Reshaping a Minibinder Against a Phage-Related Protein

The target was a phage-related protein, possibly a single domain of it: MAQTRQILEANDNVTDTLREAMSHVPPHLAAGVAQKFTALFEMYEEGHDWKVPAQCNVEGDLEARRKFYALKVKQVRCYGWYYRGNFVISHYIYKKQQKLSKADTRAVQENYRAWLQTIGEENE

The starting design was a minibinder of 63 residues: RFYLLFNFDDYYFFFLETRRGRYVIVFYGDEVYVADRDGDDVSLDDADDEVLEFIRWFRRRYR

Modelled complex:
């Protein structure tokens, strides 16, 4: 019955976005970046919260009263949101610019809306 | 224990857990890189035997 923390993916394209983001990481740094994300996901699933702002930070709004977050490793960002104790990954990017663009925000919002349809829940 | 995290192009990313630690190992063509649980580089000169054996296994099997 206990709440289980899981790392979930909002859609079937998440891994492709990880591949694209990682393709921009210099090869000699790629193992470290991948390991840090693995470690972040494992610590969350083990019940430990991510450190703010070093590991995770609020990045924008999904809708009124709902935020989305970025996990940060080097220049790679993993965007997502919390849902019933789980973290749902929207997509990854390699951050070429210093600030979040409106297009990036819309992409997260679109993934969120599509994800709500897949789980049969809206306005949670 | 090990499993493939993902692969693309010339890359293969593996997670490997040994008696001494947890690692991500990246194969990129003929290159290999190892990161420990903190994400720090592990020199192959300093890698434990289980990591080196995994690397040899991969090179026999995948390229």
């Amino acid at each position: 019955m206990a709440q289980t923390r899981q790392i979930l993916e909002a859609n079937d394209n998440v891994t492709d976005t990880l591949r694209e983001a990682m393709s921009h990481v210099p090869p000699h740094l790629a193992a470290g970046v991948a390991q840090k994300f693995t470690a972040l996901f494992e610590m969350y699933e083990e019940g430990h919260d991510w450190k703010v702002p070093a590991q995770c930070n609020v990045e924008g709004d999904l809708e009124a009263r709902r935020k989305f977050y970025a996990l940060k490793v080097k220049q790679v960002r993993c965007y997502g949101w919390y849902y019933r104790g789980n973290f749902v990954i929207s997509h990854y990017i390699y951050k070429k610019q210093q600030k979040l663009s409106k297009a990036d925000t819309r992409a997260v919002q679109e993934n969120y809306r599509a994800w709500l349809q897949t789980i049969g829940e809206e306005n949670e | 224990r090990f499993y493939l995290l993902f692969n693309f192009d010339d890359y293969y990313f593996f997670f490997l857990e040994t008696r001494r630690g947890r690692y991500v190992i990246v194969f990129y063509g003929d290159e290999v890189y190892v990161a420990d649980r903190d994400g720090d580089d592990v020199s192959l000169d300093d890698a434990d035997d289980e990591v080196l054996e995994f690397i040899r296994w991969f090179r026999r099997r995948y390229r």

All structures and binding outcomes here came from computation, and none was measured.

The binder laid four strands across a mostly helical patch of the target. On strand 1, Phe6 lay against target Leu18 and Met22, Phe8 met target Arg19, Met22 and Ser23, and Asn7 made a backbone hydrogen bond to target Arg19. On strand 2, Phe13 covered target Met22, Ala30 and Ala34. Binder Tyr11, Tyr28 and Tyr33 gathered around target Pro27, while binder Val24, Val26 and Ala35 surrounded target Ala31. Binder Arg22 formed a salt bridge with target Glu42, and binder Asp36, in a loop, made a backbone hydrogen bond to target Gln35.

Each step made changes to the running best, initially this design, and was compared with it.

1. It was p.Phe15Leu + p.Tyr23Phe that came first: predicted binding held about level. On strand 2, Phe15 had only grazed target Gln35, and leucine grazed target Gln35 and Thr38. Binder position 23, on strand 3, stayed at the fringe of target Gln35 without its hydroxyl. These peripheral sites apparently tolerated hydrophobic replacements. The starting design remained the running best.

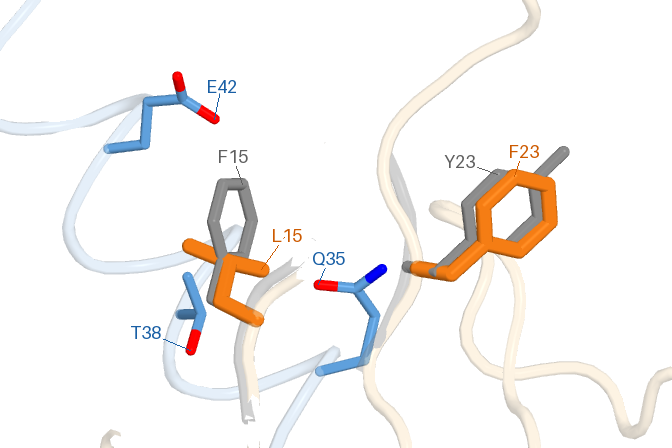
Changes p.Phe15Leu + p.Tyr23Phe near target Gln35, Thr38 and Glu42, with old side chains gray, new ones orange and target residues blue. The close-ups each come from a single predicted structure, whose polar contacts are dashed; the text counts only contacts that most of the models share.

2. Variant p.Leu5Asn + p.Phe13Asn gave a large loss in predicted affinity. Binder Leu5 had made no lasting target contact, whereas Phe13 had covered target Met22, Ala30 and Ala34. The variant could not be placed reliably on the target. A small amide probably covers that nonpolar patch poorly, although losing Leu5 might also have disturbed the binder's fold. Neither change was kept.

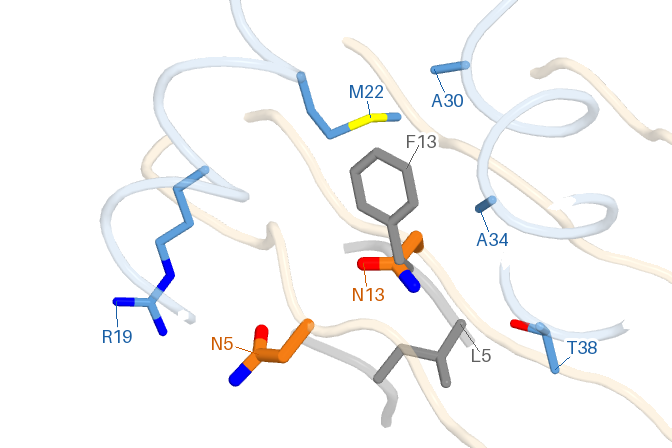
Changes p.Phe13Asn + p.Leu5Asn with target Arg19, Met22, Ala30, Ala34 and Thr38.

3. The model suggested that p.Arg22Asn + p.Tyr28Trp left affinity far lower than before. On strand 3, Arg22 had paired with target Glu42 and Tyr28 had rested on target Pro27; afterwards no dependable complex emerged. Asparagine lacks the charge and reach for that salt bridge, and tryptophan may have crowded the proline. Either could explain the loss, and both were dropped.

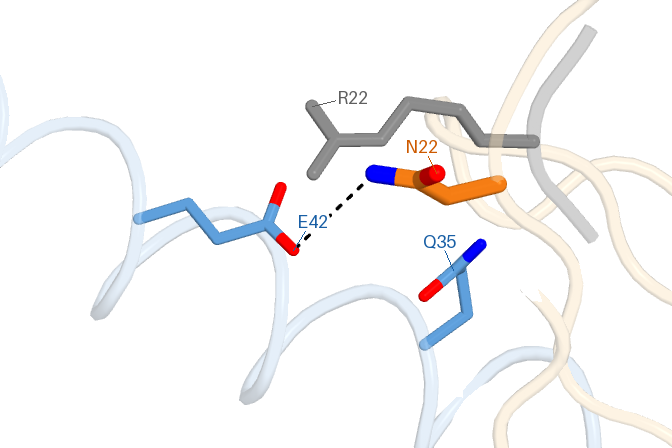
Change p.Arg22Asn with target Gln35 and Glu42.

4. Next came p.Phe6Leu + p.Asp41Asn: predicted binding improved. Binder Leu6 retained the contact with target Leu18 but gave up target Met22. In a binder loop, Asp41 had only brushed target His28, whereas Asn41 hydrogen-bonded to its backbone. An amide can donate a hydrogen bond where a carboxylate cannot, a plausible benefit, though the changes were not tested apart. This variant became the running best.

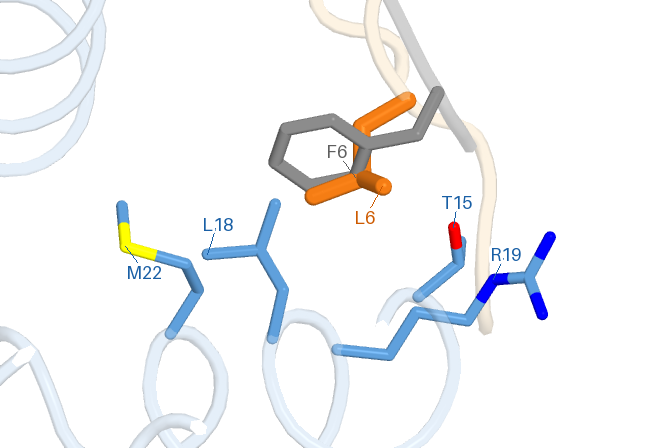
Change p.Phe6Leu with target Thr15, Leu18, Arg19 and Met22.

5. Variant p.Leu6Ile + p.Tyr33Phe gave roughly equal predicted affinity. Binder Ile6 met target Leu18 as leucine had, and Phe33, on strand 4, lay against target Pro27 and His28 as tyrosine had. This suggested that the ring mattered more there than its hydroxyl. The running best stayed the same.

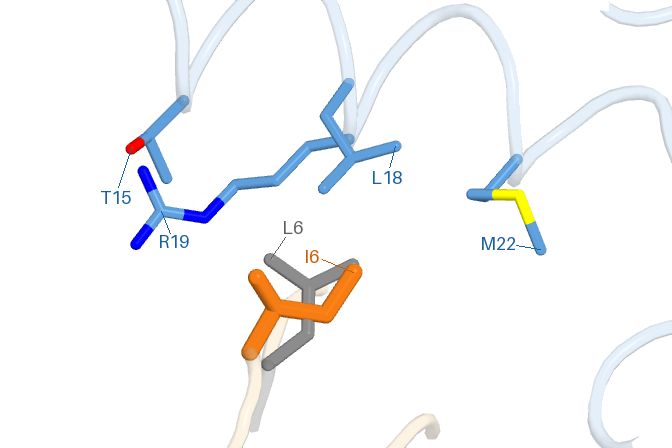
Change p.Leu6Ile with target Thr15, Leu18, Arg19 and Met22.

6. According to the model, p.Leu6Val + p.Phe8Ile left affinity much lower. Binder Leu6 had touched target Leu18, and Phe8 had spanned target Arg19, Met22 and Ser23, but the variant's placement was uncertain. Valine and isoleucine generally suit strands, yet these smaller side chains may have failed to reach across the target helix. Both were discarded.

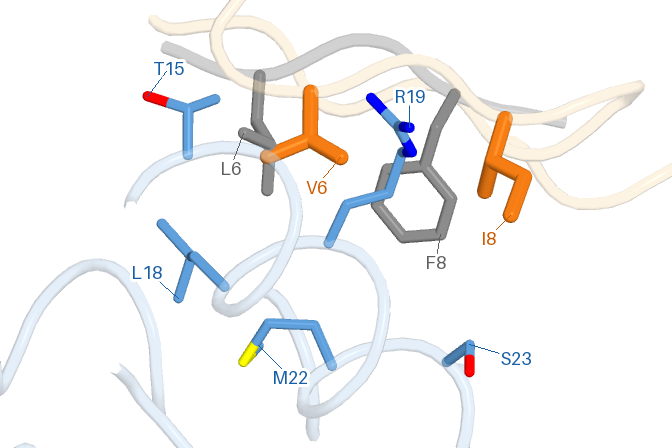
Changes p.Phe8Ile + p.Leu6Val with target Leu18, Arg19, Met22 and Ser23.

7. For p.Phe15Gln + p.Val24Trp + p.Val34Leu, the consequence was far worse predicted binding. In the running best, Phe15 now rested on target Thr38, Val24 fitted against target Ala31, Ala34 and Gln35, and Val34 skimmed target Ala31. No convincing bound arrangement remained. Tryptophan probably overfilled the space at binder position 24, though the other changes may have contributed. None was retained.

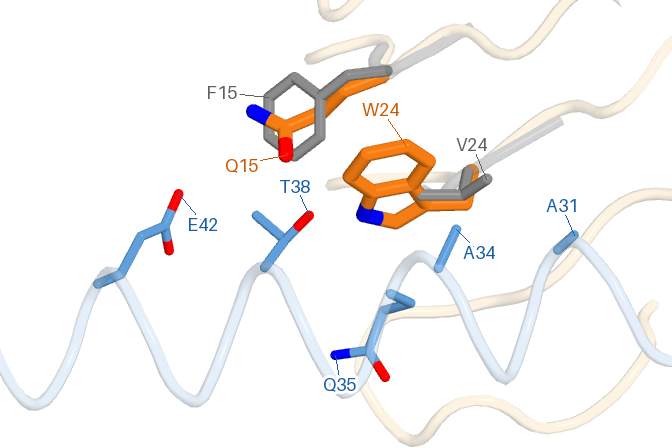
Changes p.Val24Trp + p.Phe15Gln with target Ala31, Ala34, Gln35 and Thr38.

8. Variant p.Ala35Trp + p.Gly39Thr brought a steep predicted affinity loss. On strand 4, Ala35 had sat against target Ala31, while the binder's loop residue Gly39 lightly touched target Gly32, Gln35 and Lys36. The model could not settle on a complex. Facing alanines likely leave little room for an indole, and threonine may also have strained the loop. The pair was set aside.

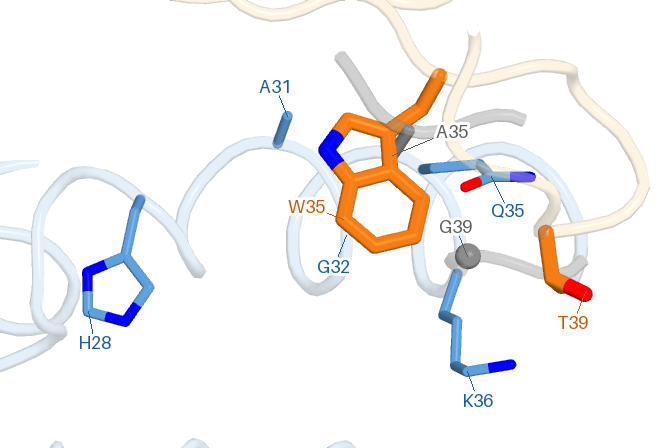
Changes p.Ala35Trp + p.Gly39Thr with target Ala31, Gly32, Gln35 and Lys36.

9. The model put affinity far lower after p.Glu31Asp + p.Tyr33Arg. Both sites lay on strand 4, where Glu31 had scarcely reached target Pro27 and Tyr33 had covered target Pro27 and His28. The new contacts could not be assigned reliably. Since phenylalanine had been tolerated at binder position 33, exchanging the ring for a flexible, charged chain seemed the likelier cause. The running best stood.

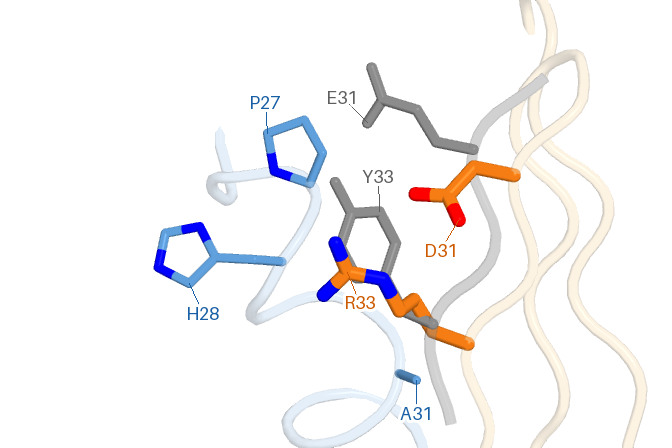
Changes p.Tyr33Arg + p.Glu31Asp with target Pro27, His28 and Ala31.

10. It was p.Val24Met + p.Ala35Ile that followed: predicted binding worsened greatly. Binder Val24 and Ala35 had both fitted against target Ala31, and their replacements yielded no trustworthy complex. Both new side chains were hydrophobic but larger, suggesting that nonpolar character was not enough where the sheet approached the helix so closely. Neither went forward.

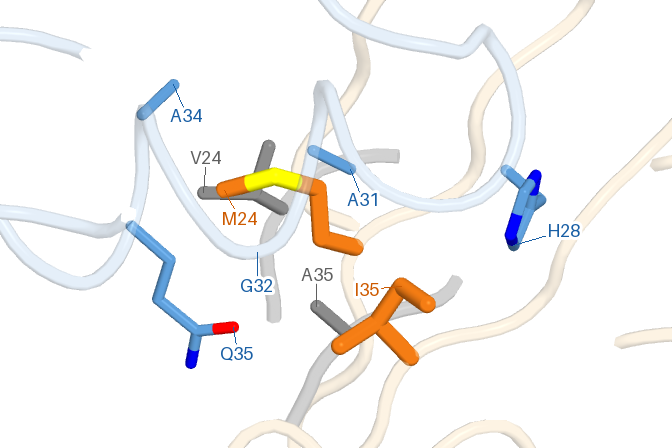
Changes p.Val24Met + p.Ala35Ile with target Ala31, Gly32, Ala34 and Gln35.

11. Variant p.Tyr11Gln + p.Val26Ile + p.Asp36Arg showed a large predicted affinity loss. Binder Tyr11 had leaned on target Pro27, Val26 had met target Ala30 and Ala31, and Asp36 had made a backbone hydrogen bond to target Gln35. The variant had no clear seat on the target. A lost ring, extra bulk or the loop's reversed charge could each have mattered. All were dropped.

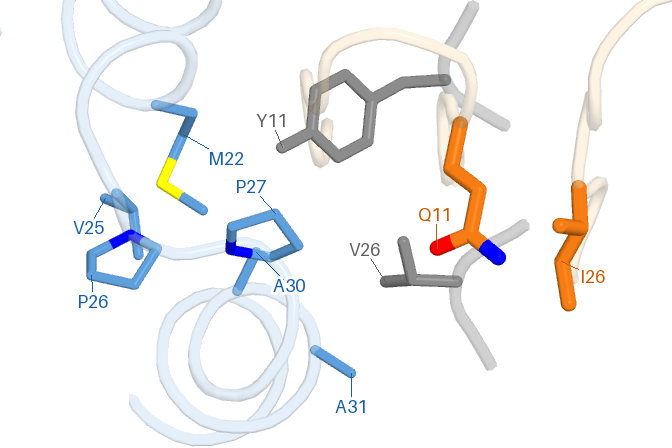
Changes p.Tyr11Gln + p.Val26Ile with target Pro27, Ala30 and Ala31.

12. The model indicated that p.Tyr11Asn + p.Phe13Met left affinity far below that of the running best. Strand 2 lost both the ring beside target Pro27 and the ring over target Met22, Ala30 and Ala34, and the binding geometry became uncertain. Broad, rigid surfaces may have been hard to replace with a short amide and a flexible thioether. The variant was discarded.

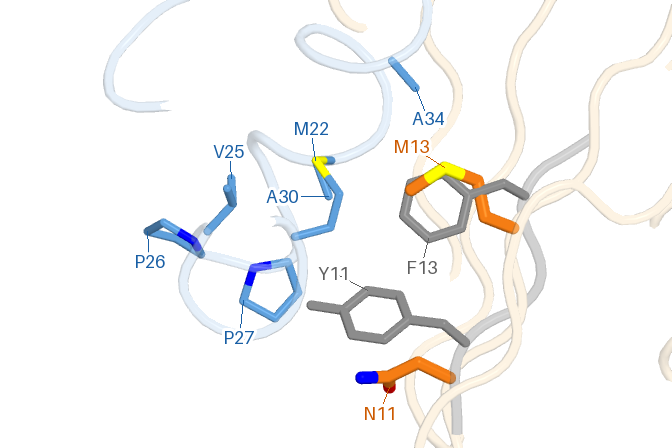
Changes p.Phe13Met + p.Tyr11Asn with target Met22, Pro27, Ala30 and Ala34.

13. With p.Leu6Ile + p.Phe15Gln, predicted binding worsened. Binder Ile6 still met target Leu18, but Gln15 only brushed target Thr38, on which Phe15 had rested. Isoleucine had been tolerated in step 5, so suspicion fell mainly on the glutamine. Together with leucine's acceptance in step 1, this hinted at a hydrophobic preference at binder position 15. Neither change was adopted.

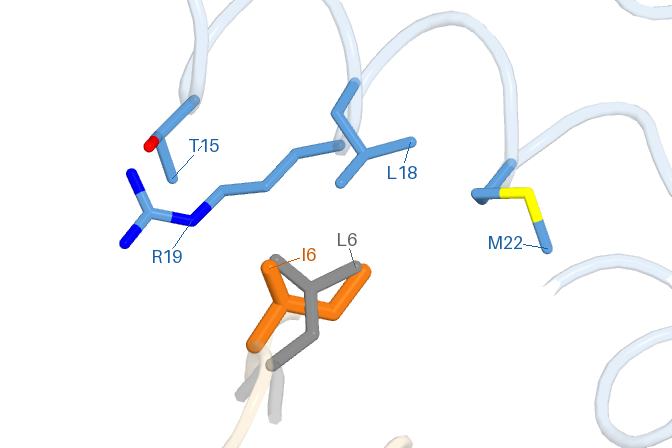
Change p.Leu6Ile beside target Thr15, Leu18, Arg19 and Met22.

14. Variant p.Tyr11Arg + p.Tyr23Leu + p.Tyr28Val gave a severe predicted affinity loss. Where binder Tyr11 had pressed against target Pro27, Arg11 merely skimmed target Met22, Ser23, Val25 and Pro27. Binder Val28 still met that proline and Leu23 still grazed target Gln35, but unchanged binder Val24 lost its contact with target Ala34. Thinning the aromatic cluster plausibly loosened the wider fit. The running best was retained.

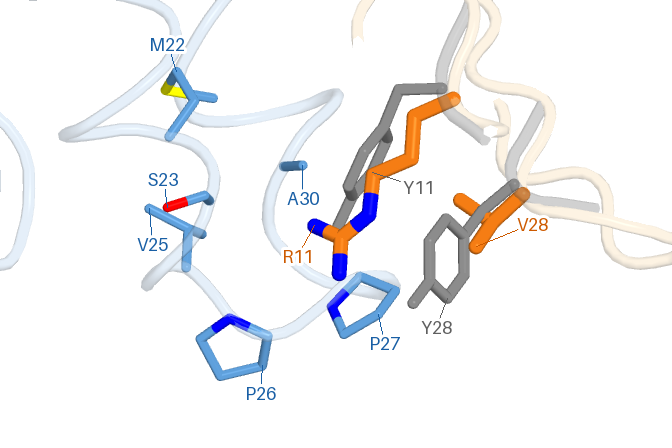
Changes p.Tyr11Arg + p.Tyr28Val with target Met22, Ser23, Val25 and Pro27.

15. The model suggested that p.Asn7Ser + p.Tyr23Phe left affinity higher than before. Binder Ser7 preserved the backbone hydrogen bond to target Arg19, and Phe23 remained at the edge of target Gln35. Elsewhere, binder Leu6 gained contact with target Met22. A small adjustment of strand 1 might explain the benefit, but neither change was isolated. Both were carried into the new running best.

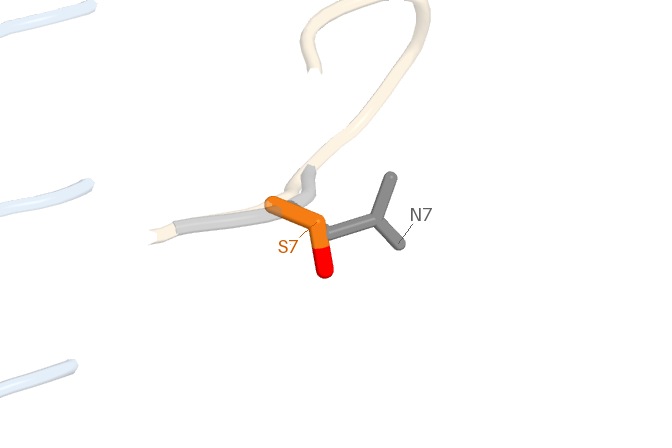
Change p.Asn7Ser, with no target residue near enough to be drawn.

16. Then came p.Tyr33Asn + p.Ala35Met: predicted binding worsened sharply. Binder Tyr33 had covered target Pro27 and His28, with Ala35 close against target Ala31, and the variant could not be positioned with any certainty. Strand 4 probably lost useful surface at one site while gaining unwanted bulk at the other, consistent with steps 8 to 10. Both changes were rejected.

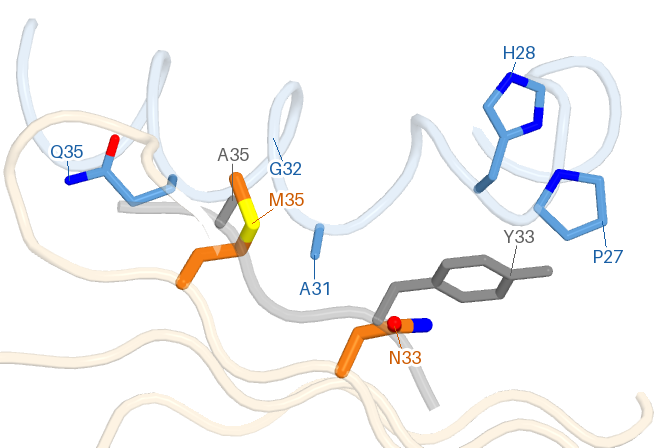
Changes p.Ala35Met + p.Tyr33Asn with target Pro27, His28 and Ala31.

17. Variant p.Val26Lys + p.Arg37Gln produced a large predicted affinity loss. Binder Val26 had nestled against target Ala31, while Arg37, in a loop, hardly reached target Gln35. No reliable bound structure was obtained. Burying a long, charged lysine against a small nonpolar residue seemed the more likely problem. The running best did not change.

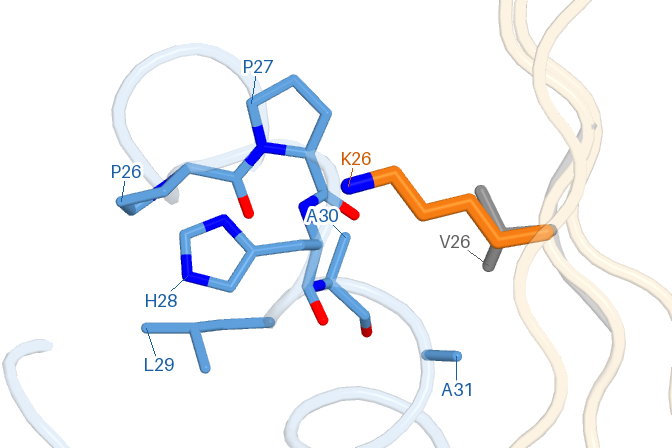
Change p.Val26Lys, with the variant laid onto the earlier design's placement, near target Pro27, Ala30 and Ala31.

18. In the model, p.Arg1Gly + p.Ile25Val + p.Asp38Asn left affinity higher than before. Binder positions 1 and 25, on strands 1 and 3, had no persistent target contact before or after. In the loop, Asn38 only brushed target Lys36, as Asp38 had. The contacts did not explain the gain. This variant became the running best.

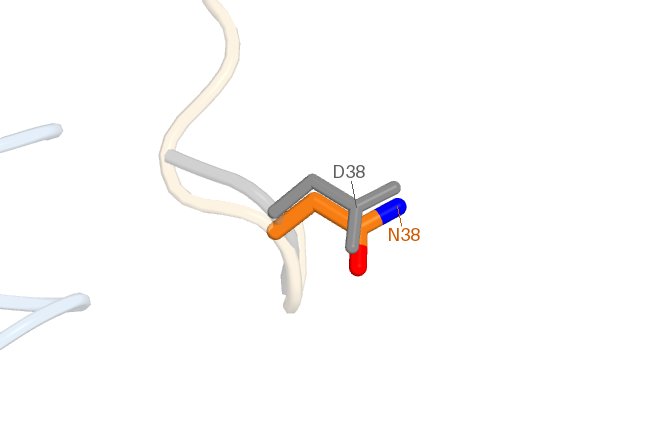
Change p.Asp38Asn, with no target residue close enough to appear.

19. For p.Phe15Tyr + p.Val24Phe + p.Tyr33Ser, the consequence was much worse predicted binding. Binder Phe15 had lain on target Thr38, Val24 on target Ala31 and Gln35, and Tyr33 on target Pro27 and His28. The variant's interface was left undefined. Crowding at binder position 24 and losing the ring at 33 would fit earlier steps, while the added hydroxyl at 15 could not be judged separately. None was kept.

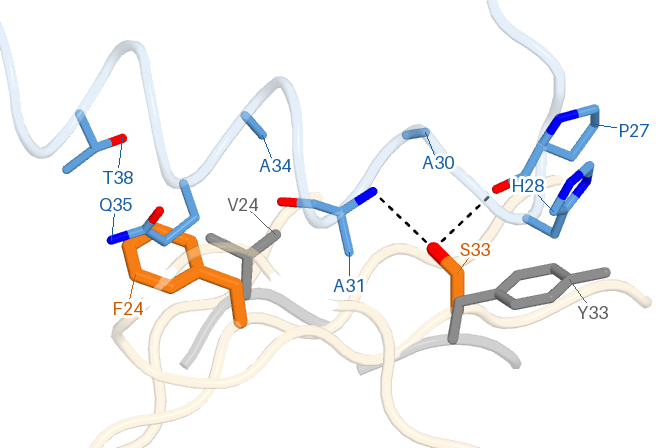
Changes p.Tyr33Ser + p.Val24Phe with target Pro27, His28, Ala31 and Gln35.

The overall best was the design from step 18: GFYLLLSFDDYYFFFLETRRGRFVVVFYGDEVYVADRNGDNVSLDDADDEVLEFIRWFRRRYR

It carried p.Arg1Gly + p.Phe6Leu + p.Asn7Ser + p.Tyr23Phe + p.Ile25Val + p.Asp38Asn + p.Asp41Asn. Its predicted binding was far better than that of the starting design, and its interface was modelled with confidence.

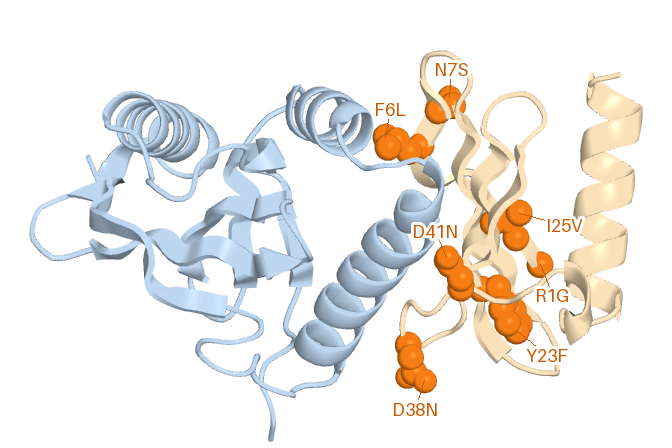
The whole final complex, with the target pale blue, the binder pale orange and side chains that differ from the start as orange spheres.

For this target, the predictions favored a sheet combining broad aromatic side chains with small ones at the closest approach. Binder Phe8 and Phe13 covered the area around target Met22, with leucine at binder position 6 reaching target Leu18 and isoleucine apparently acceptable. Binder Tyr11, Tyr28 and Tyr33 surrounded target Pro27, with phenylalanine tolerated at 33. Opposite target Ala31, the preference was for the binder's compact Val24, Val26 and Ala35, while a hydrophobic residue at binder position 15 suited target Thr38.

The favored design also held polar links from binder Arg22 to target Glu42, from binder Arg22 and Asp36 to target Gln35 through backbone hydrogen bonds, and from binder Asn41 to the backbone of target His28. Because changes came in groups, these preferences remain inferences. Taken together, the predictions argued against stripping the rings at binder positions 8, 11, 13 and 33, adding bulk or charge opposite target Ala31, or giving up the salt bridge. They favored preserving that core and making modest changes around it.